Scientist: A phenylalanine sits in a loop of our target, a Knr4/Smi1-like domain-containing protein from Bacillota, and two helices of an 89-residue minibinder gather around its ring.

The target sequence is MYDFEFLNKYVSELNNPQNQDKKHIIYRLEDDVIEAEKRLGEKFPNELREFYLKVGYGFICNFDKTRRNRLMDPHSVADFILGEDDFIDSTIRELYPDNMLVFFEVGEGTYLTLDLEQEQEGGICPVYYFEEKIATSLEEFLKRMDEETDYYIHLNE

The starting binder is MSEEERKRFVSYIIKDYKFLKFLARRAKDMLIENNDDDFLEDVEEYMEEFVKKMKNADKLSDEELEEAEESVQSYIDRVLERIRKYENQ

A model of the two together, with the target as the first chain:
């Protein structure tokens, strides 16, 4: 079982969203997961799917108003895969092989991915920043982000 | 603004747009059910024009970028206001 409960206190209701400077800003999803999976003809990896269903999507470490570090909503992930994103062209999409599922916007045209070829029991895929594995699972990635903002940017320094 | 600050600001504005797009999708049926079709059409038209404008963001002045952020934030607030209003009925 995945442990995402530490993020539940950051989930906001859309009809009364919290606009305070919270560490994370997360929005609850409804039918978005199922609708996106219908568009793709496939299910999301189970760990990511359970995050969407039990928690939501949003900004992980959004403390400086830069709108960086966005865990993408299910439709945005589908838009990227299907080549339907309003702003991403084919040259950017070609940087990410089909087995690298783009799920997280770092900012400035850079993304984090889940490596679907390394999927383990429970639909757990490692997280990558370019060619570098930065976590063994989404759960680990989120917990490490919660402890240290943008920990992965300086791993090779 | 420096070139790097400008690129980050453009990215920021586009992320706000993506949130507006999420909200508009969520609110669509609610707006229709409450006879707010004119506002729904306004939001959809705004989003279409936003994409056209921001695909050429490198040709916009810094002031035009600031106006784009203010407008997308205004639409975000207006959609959230409708969601709050209609969910309390």
């Amino acid at each position: 079982m995945y442990d995402f409960e530490f993020l539940n206190k950051y989930v906001s209701e859309l009809n009364n969203p919290q606009n305070q400077d919270k560490k994370h800003i997360i929005y609850r999803l409804e039918d978005d997961v199922i609708e996106a999976e219908k568009r793709l003809g496939e299910k999301f990896p189970n760990e990511l799917r359970e995050f969407y269903l039990k928690v939501g999507y949003g900004f992980i470490c959004n403390f400086d108003k830069t709108r960086r570090n966005r865990l993408m909503d299910p439709h945005s992930v589908a838009d990227f895969i299907l080549g339907e994103d309003d702003f991403i062209d084919s040259t950017i999409r070609e940087l990410y092989p089909d087995n690298m599922l783009v799920f997280f916007e770092v900012g400035e045209g850079t993304y984090l991915t889940l490596d679907l070829e390394q999927e383990q029991e429970g639909g757990i895929c490692p997280v990558y920043y370019f060619e570098e594995k930065i976590a063994t699972s989404l759960e680990e990635f989120l917990k490490r982000m919660d402890e240290e903002t943008d920990y992965y940017i300086h791993l090779n320094e | 603004m420096s070139e790097e600050e400008r690129k980050r600001f453009v990215s920021y504005i586009i992320k706000d747009y993506k949130f507006l797009k999420f909200l508009a999708r969520r609110a669509k049926d609610m707006l229709i059910e409450n006879n707010d079709d004119d506002f729904l059409e306004d939001v959809e038209e705004y989003m279409e024009e936003f994409v056209k404008k921001m695909k050429n963001a490198d040709k916009l002045s810094d002031e035009e970028l600031e106006e784009a952020e203010e407008s997308v934030q205004s639409y975000i607030d207006r959609v959230l206001e409708r969601i709050r209003k209609y969910e309390n009925q």

Colleague: That is the target's Phe87, which follows Asp85 and Asp86. The binder's first helix also reaches across to the target's Tyr27, Tyr57 and Leu14. Every structure and binding outcome we discuss is computed, not measured.

Scientist: The first round is R84V. In the binder's third helix, Arg84 rests against the target's Asn15. What does valine do?

Colleague: It is predicted to be neutral, so the starting design remains the baseline. Valine also touches Asn15, which suggests that this contact needs no charge.

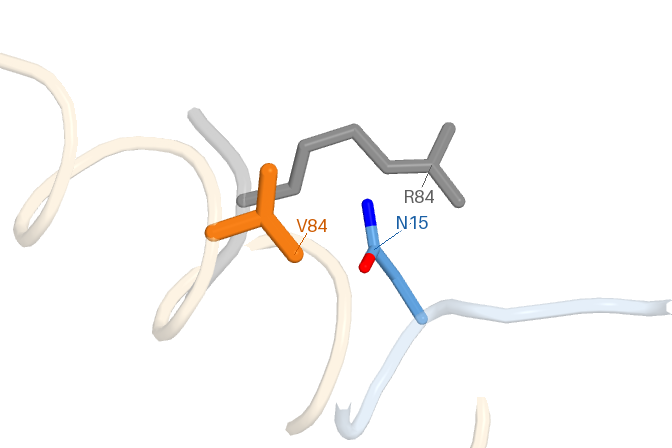
R84V beside the target's Asn15, with the old side chain in gray, the new one in orange and target residues in blue. Each close-up shows one of several predicted models, with close polar atoms joined by dashes; some don't hold up in repeat predictions, and the text doesn't count them.

Scientist: What about L23F+K55Y+E87N? The binder's Leu23 touches the target's Leu14, its Lys55 touches the target's Phe87, and its own Glu87 has no consistent partner.

Colleague: The combination is predicted to weaken binding greatly and is dropped. The binder has no reliable placement on the target. The larger rings might crowd the interface, but no single substitution can be blamed.

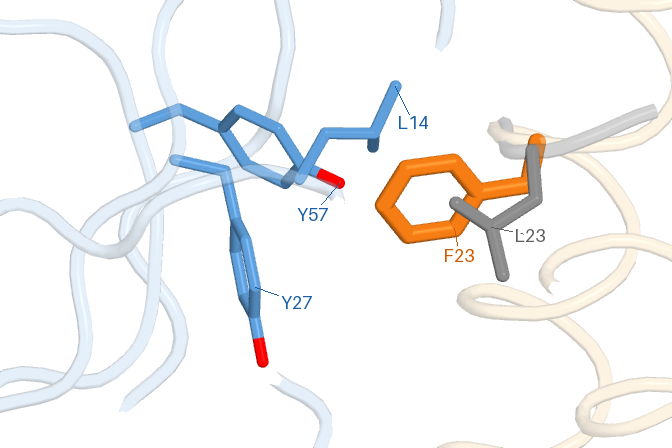
L23F with the target's Leu14, Tyr27 and Tyr57.

Scientist: And E87H alone, at that third-helix position without a lasting target contact?

Colleague: It underperforms badly in silico, again leaving the binding arrangement uncertain, so glutamate stays. The contacts don't explain this. Both designs that replace this residue fare poorly, so a position without a partner is not necessarily free to change.

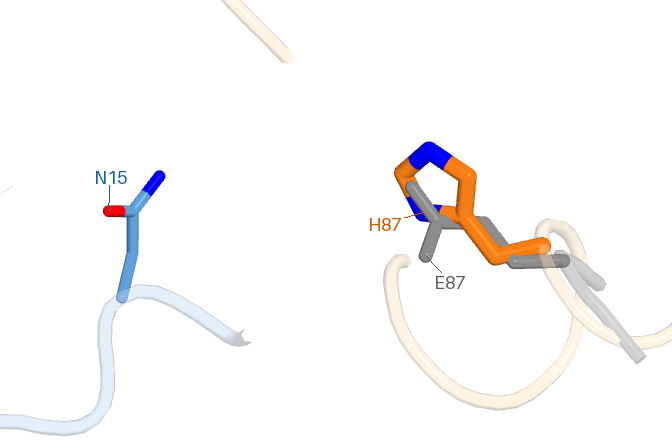
E87H with the target's Asn15.

Scientist: Next is I14R, in the first helix. The binder's Ile14 lies against the target's Phe87.

Colleague: This is predicted to strengthen binding and becomes the baseline. Arginine keeps the contact with the ring, although the binder's Tyr17 loses its hydrogen bond to the target's Asp86 and its Lys55 leaves Phe87. A positive side chain plausibly suits an aromatic ring in an acidic loop.

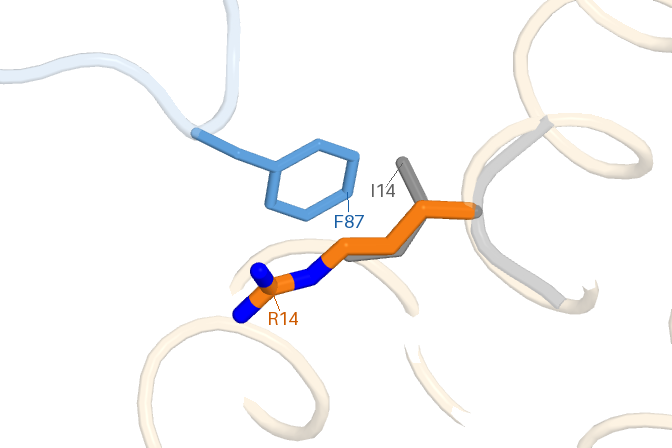
I14R with the target's Phe87.

Scientist: How does F19H fare? The binder's Phe19 packs against the target's Tyr27.

Colleague: It outperforms the baseline in silico and is carried forward. Histidine still touches Tyr27, adds the target's Tyr57 and Phe59, and hydrogen-bonds to Tyr57. Farther along, the binder's Ser11 gains a hydrogen bond to the backbone of the target's Glu108. The likely advantage is a ring that can both pack among aromatics and meet a tyrosine hydroxyl.

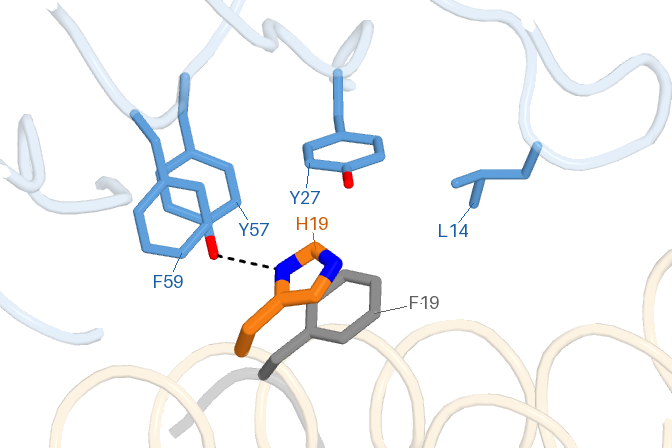
F19H among the target's Leu14, Tyr27, Tyr57 and Phe59.

Scientist: In the current baseline, the binder's Asp16 forms a salt bridge with the target's Arg68. What happens with D16E?

Colleague: Predicted binding is essentially unchanged, and aspartate stays. Glutamate makes the same bridge, so either length of acid seems able to reach the flexible arginine.

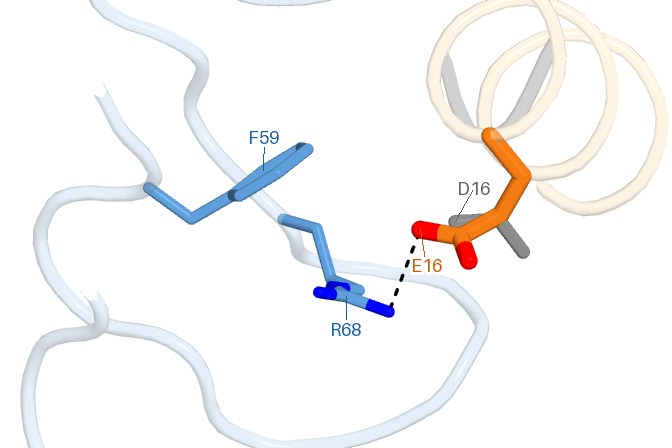
D16E with the target's Phe59 and Arg68.

Scientist: Consider S11A+R14Y+R25E. The binder's Ser11 touches the target's Gly107 and bonds to the Glu108 backbone. Its Arg14 lies on the target's Phe87, and its Arg25 touches the target's His75, close to the like-charged Arg39.

Colleague: The set is predicted to be strongly deleterious and is discarded. No dependable complex emerges. It removes a hydrogen-bonding hydroxyl and makes the helix more negative against a largely acidic surface. Either could matter, but this round cannot separate them.

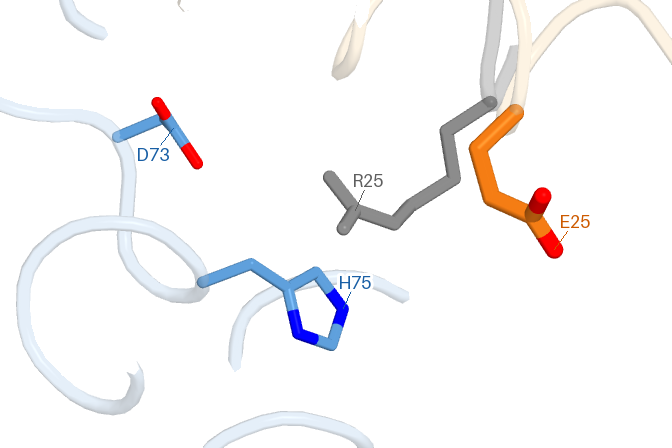
R25E with the target's Asp73 and His75.

Scientist: Then R26W. The binder's Arg26 packs against the target's Leu14 and Glu30, bonds to the Arg28 backbone, and forms salt bridges with Glu30 and Asp32.

Colleague: Tryptophan is predicted to weaken binding, so the baseline holds. It touches and hydrogen-bonds to Glu30, but the salt bridges and backbone bond disappear. Neither it nor the binder's Leu23 now touches the target's Leu14. A bulky neutral ring seems a poor match for this acidic patch.

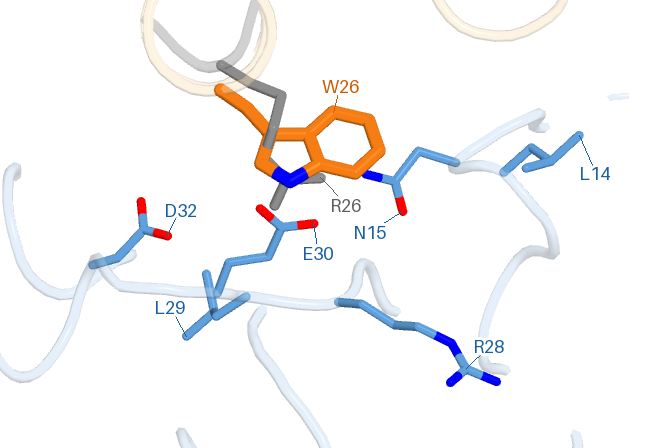
R26W with the target's Leu14, Asn15, Arg28, Leu29, Glu30 and Asp32.

Scientist: What of K21R? The binder's Lys21 pairs with the target's Asp79 and Asp86.

Colleague: It underperforms in silico and is not kept. Arginine retains both bridges and adds a hydrogen bond to the target's Ser76. However, the binder's Lys18 loses the target's Phe87, and its Arg26 loses the target's Asp32. Perhaps the broader side chain shifts the helix, so a local gain costs contacts elsewhere.

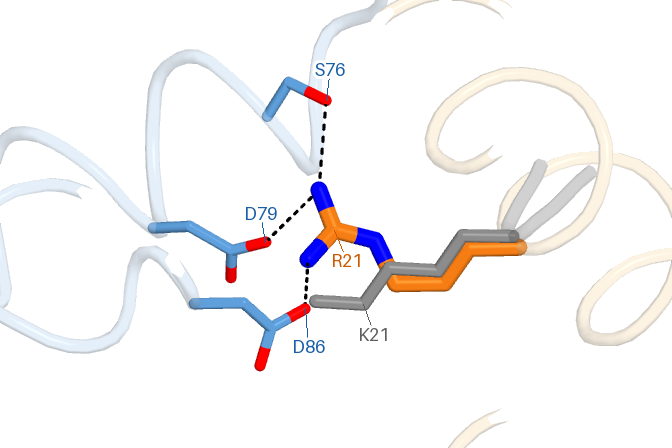
K21R with the target's Ser76, Asp79 and Asp86.

Scientist: R25L revisits the binder's Arg25, against the target's His75 and near its Arg39. What does an uncharged residue do there?

Colleague: It is predicted to weaken binding sharply, and arginine stays. Leucine still touches His75 and removes the like-charge pairing. Some contacts appear elsewhere, but the binder's Lys7, Lys18 and Leu80 lose the target's Glu108, Phe87 and Leu14, respectively. The local contacts don't explain so large a drop. Positive charge may help near the target's acids, which would also fit the set containing R25E.

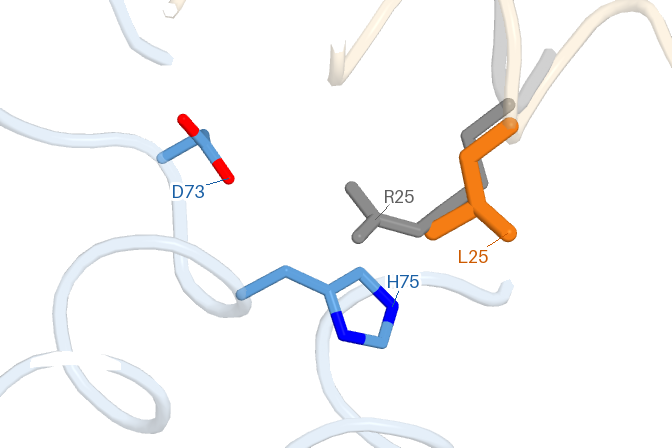
R25L with the target's Asp73 and His75.

Scientist: And Y17W? The binder's Tyr17 rests on the target's Phe87.

Colleague: That substitution is predicted to be deleterious and is left behind. Tryptophan touches both Asp86 and Phe87 on the target, but the binder's Lys18 loses Phe87, while its Lys7 and Lys15 lose the target's Glu108 and Glu105. The larger ring may unsettle the way the helix sits.

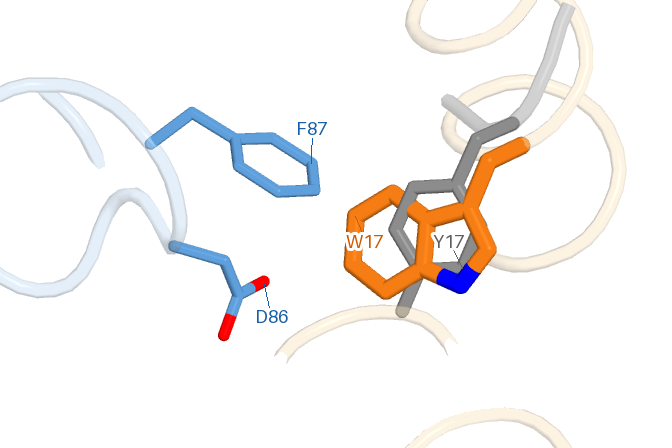
Y17W with the target's Asp86 and Phe87.

Scientist: Now K7R+K18Y+F22W. The binder's Lys7 touches the target's Glu108. Its Lys18 touches the target's Arg70 and Phe87 and pairs with Asp85. Its Phe22 lies against the target's Leu29, Tyr57 and Asp73.

Colleague: Together they are predicted to be beneficial, and all three enter the baseline. Arg7 adds a salt bridge to Glu108. Tyr18 keeps the packing and trades the Asp85 bridge for a hydrogen bond. Trp22 keeps the old contacts, reaches the target's Leu14 and Tyr27, and hydrogen-bonds to its Asp32. The binder's Tyr17 also regains its bond to the target's Asp86. Rings with polar groups probably suit this mix of greasy and acidic residues, though the credit belongs to the set.

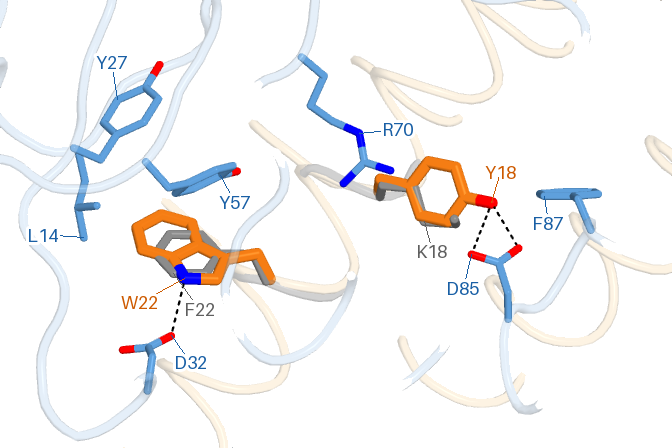
F22W and K18Y with the target's Leu14, Tyr27, Asp32, Tyr57, Arg70, Asp85 and Phe87.

Scientist: How about R8L+Y12H+L80M? The binder's Arg8 only grazes the target's Thr66 and Glu108. Its Tyr12 packs along the target's Lys65, Thr66 and Arg68, hydrogen-bonding to the last. Its Leu80 touches the target's Leu14, Asn15 and Asn16.

Colleague: This design underperforms in silico, leaving the baseline as it is. Leu8 remains marginal, His12 keeps only Arg68, and Met80 holds Leu14 while trading the asparagines for the target's Pro17. Hydrogen bonds from the binder's Ser11, His19 and Gln73 also go. Thinner contact with these loops may be responsible, but the individual effects are unresolved.

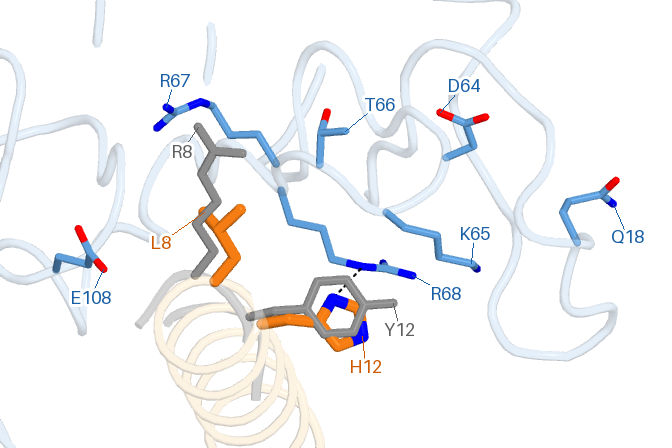
Y12H and R8L with the target's Gln18, Asp64, Lys65, Thr66, Arg67, Arg68 and Glu108.

Scientist: What does R26K do? The binder's Arg26 now touches the target's Leu14 and Glu30, pairs with Glu30 and bonds to the Arg28 backbone.

Colleague: It is predicted to be neutral, so arginine remains. Lysine loses the backbone bond but preserves the Glu30 salt bridge and Leu14 contact. Tryptophan lost both, suggesting that a long, positive side chain is what counts here.

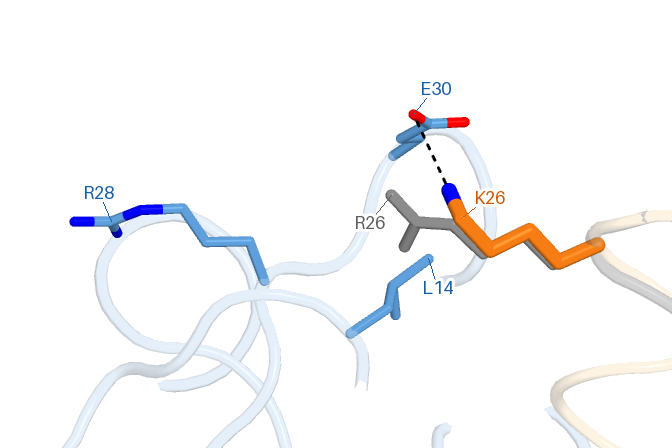
R26K with the target's Leu14, Arg28 and Glu30.

Scientist: In the third helix, the binder's Gln73 hydrogen-bonds to the target's Asn16 and Gln18, and packs against Gln18. What about Q73T?

Colleague: It performs much like the baseline in silico and is not adopted. Threonine bonds to Gln18 and, through a backbone hydrogen bond, to Asn16. The binder's Glu69 also gains a bond to Gln18. This polar loop apparently accepts different arrangements of partners.

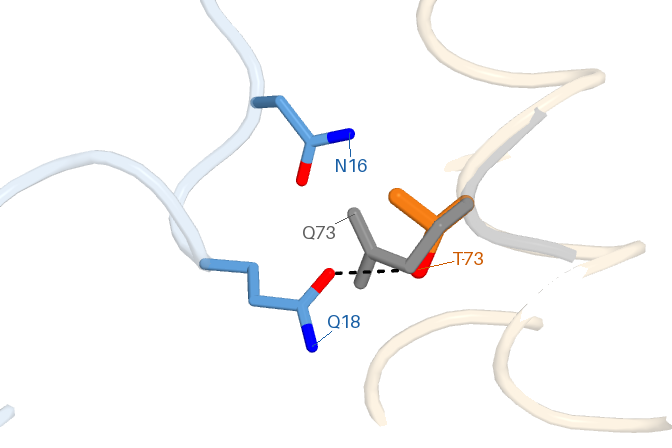
Q73T with the target's Asn16 and Gln18.

Scientist: And R8P, where the binder's Arg8 just brushes the target's Thr66 and Glu108?

Colleague: Predicted binding hardly changes, and the baseline stands. Proline packs against Thr66. It often disrupts helices, but may be tolerated this near the start of the chain, replacing a residue with little contact to lose.

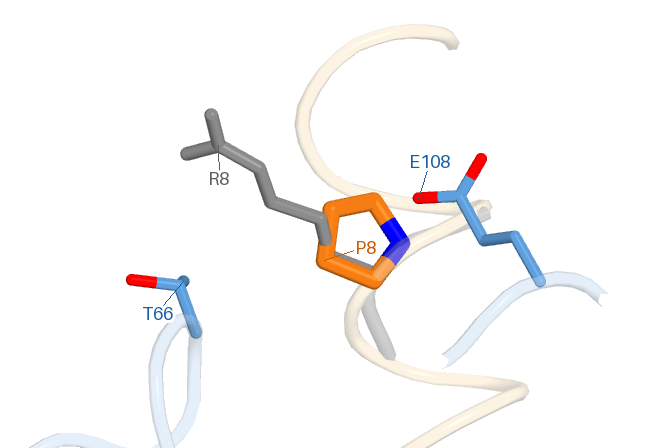
R8P with the target's Thr66 and Glu108.

Scientist: Which design is best overall?

Colleague: The one carrying K7R+I14R+K18Y+F19H+F22W. It far outperforms the starting binder in silico, and its interface is modelled with confidence.

Its sequence is MSEEERRRFVSYIRKDYYHLKWLARRAKDMLIENNDDDFLEDVEEYMEEFVKKMKNADKLSDEELEEAEESVQSYIDRVLERIRKYENQ

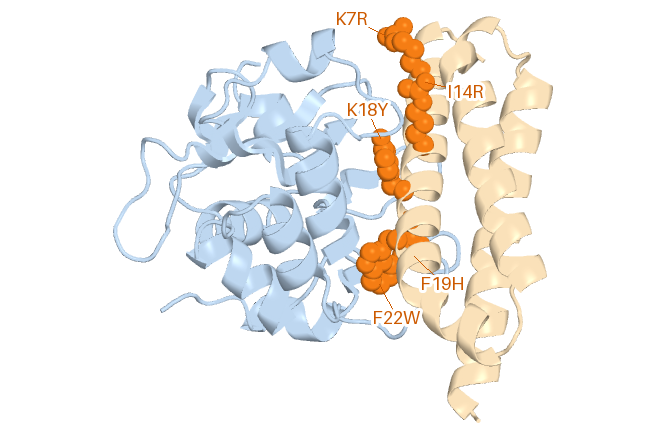
The final complex, with the target in pale blue, the binder in pale orange and side chains that differ from the start as orange spheres.

Scientist: So what does this target want from a binder?

Colleague: The predictions favor a first helix that combines polar rings with positive charges. The binder's Arg14, Tyr17 and Tyr18 surround the target's Phe87, backed by second-helix Phe50, Val51, Met54 and Lys55. Its His19 and Trp22 offer both packing and hydrogen bonds around the target's Tyr27 and Tyr57, though Trp22, Tyr18 and Arg7 are supported only as a group.

For charge, they favor lysine at binder position 21 facing the target's Asp79 and Asp86, arginine at 25, arginine or lysine at 26 facing its Glu30, and either acid at 16 facing its Arg68. The binder's Tyr12 and Leu80 look worth keeping for their loop contacts, while positions 8, 73 and 84 show some tolerance.

The predictions argue against tryptophan at binder positions 17 or 26, arginine at 21, removing the positive charge at 25, and replacing the binder's Glu87, even though it has no steady partner.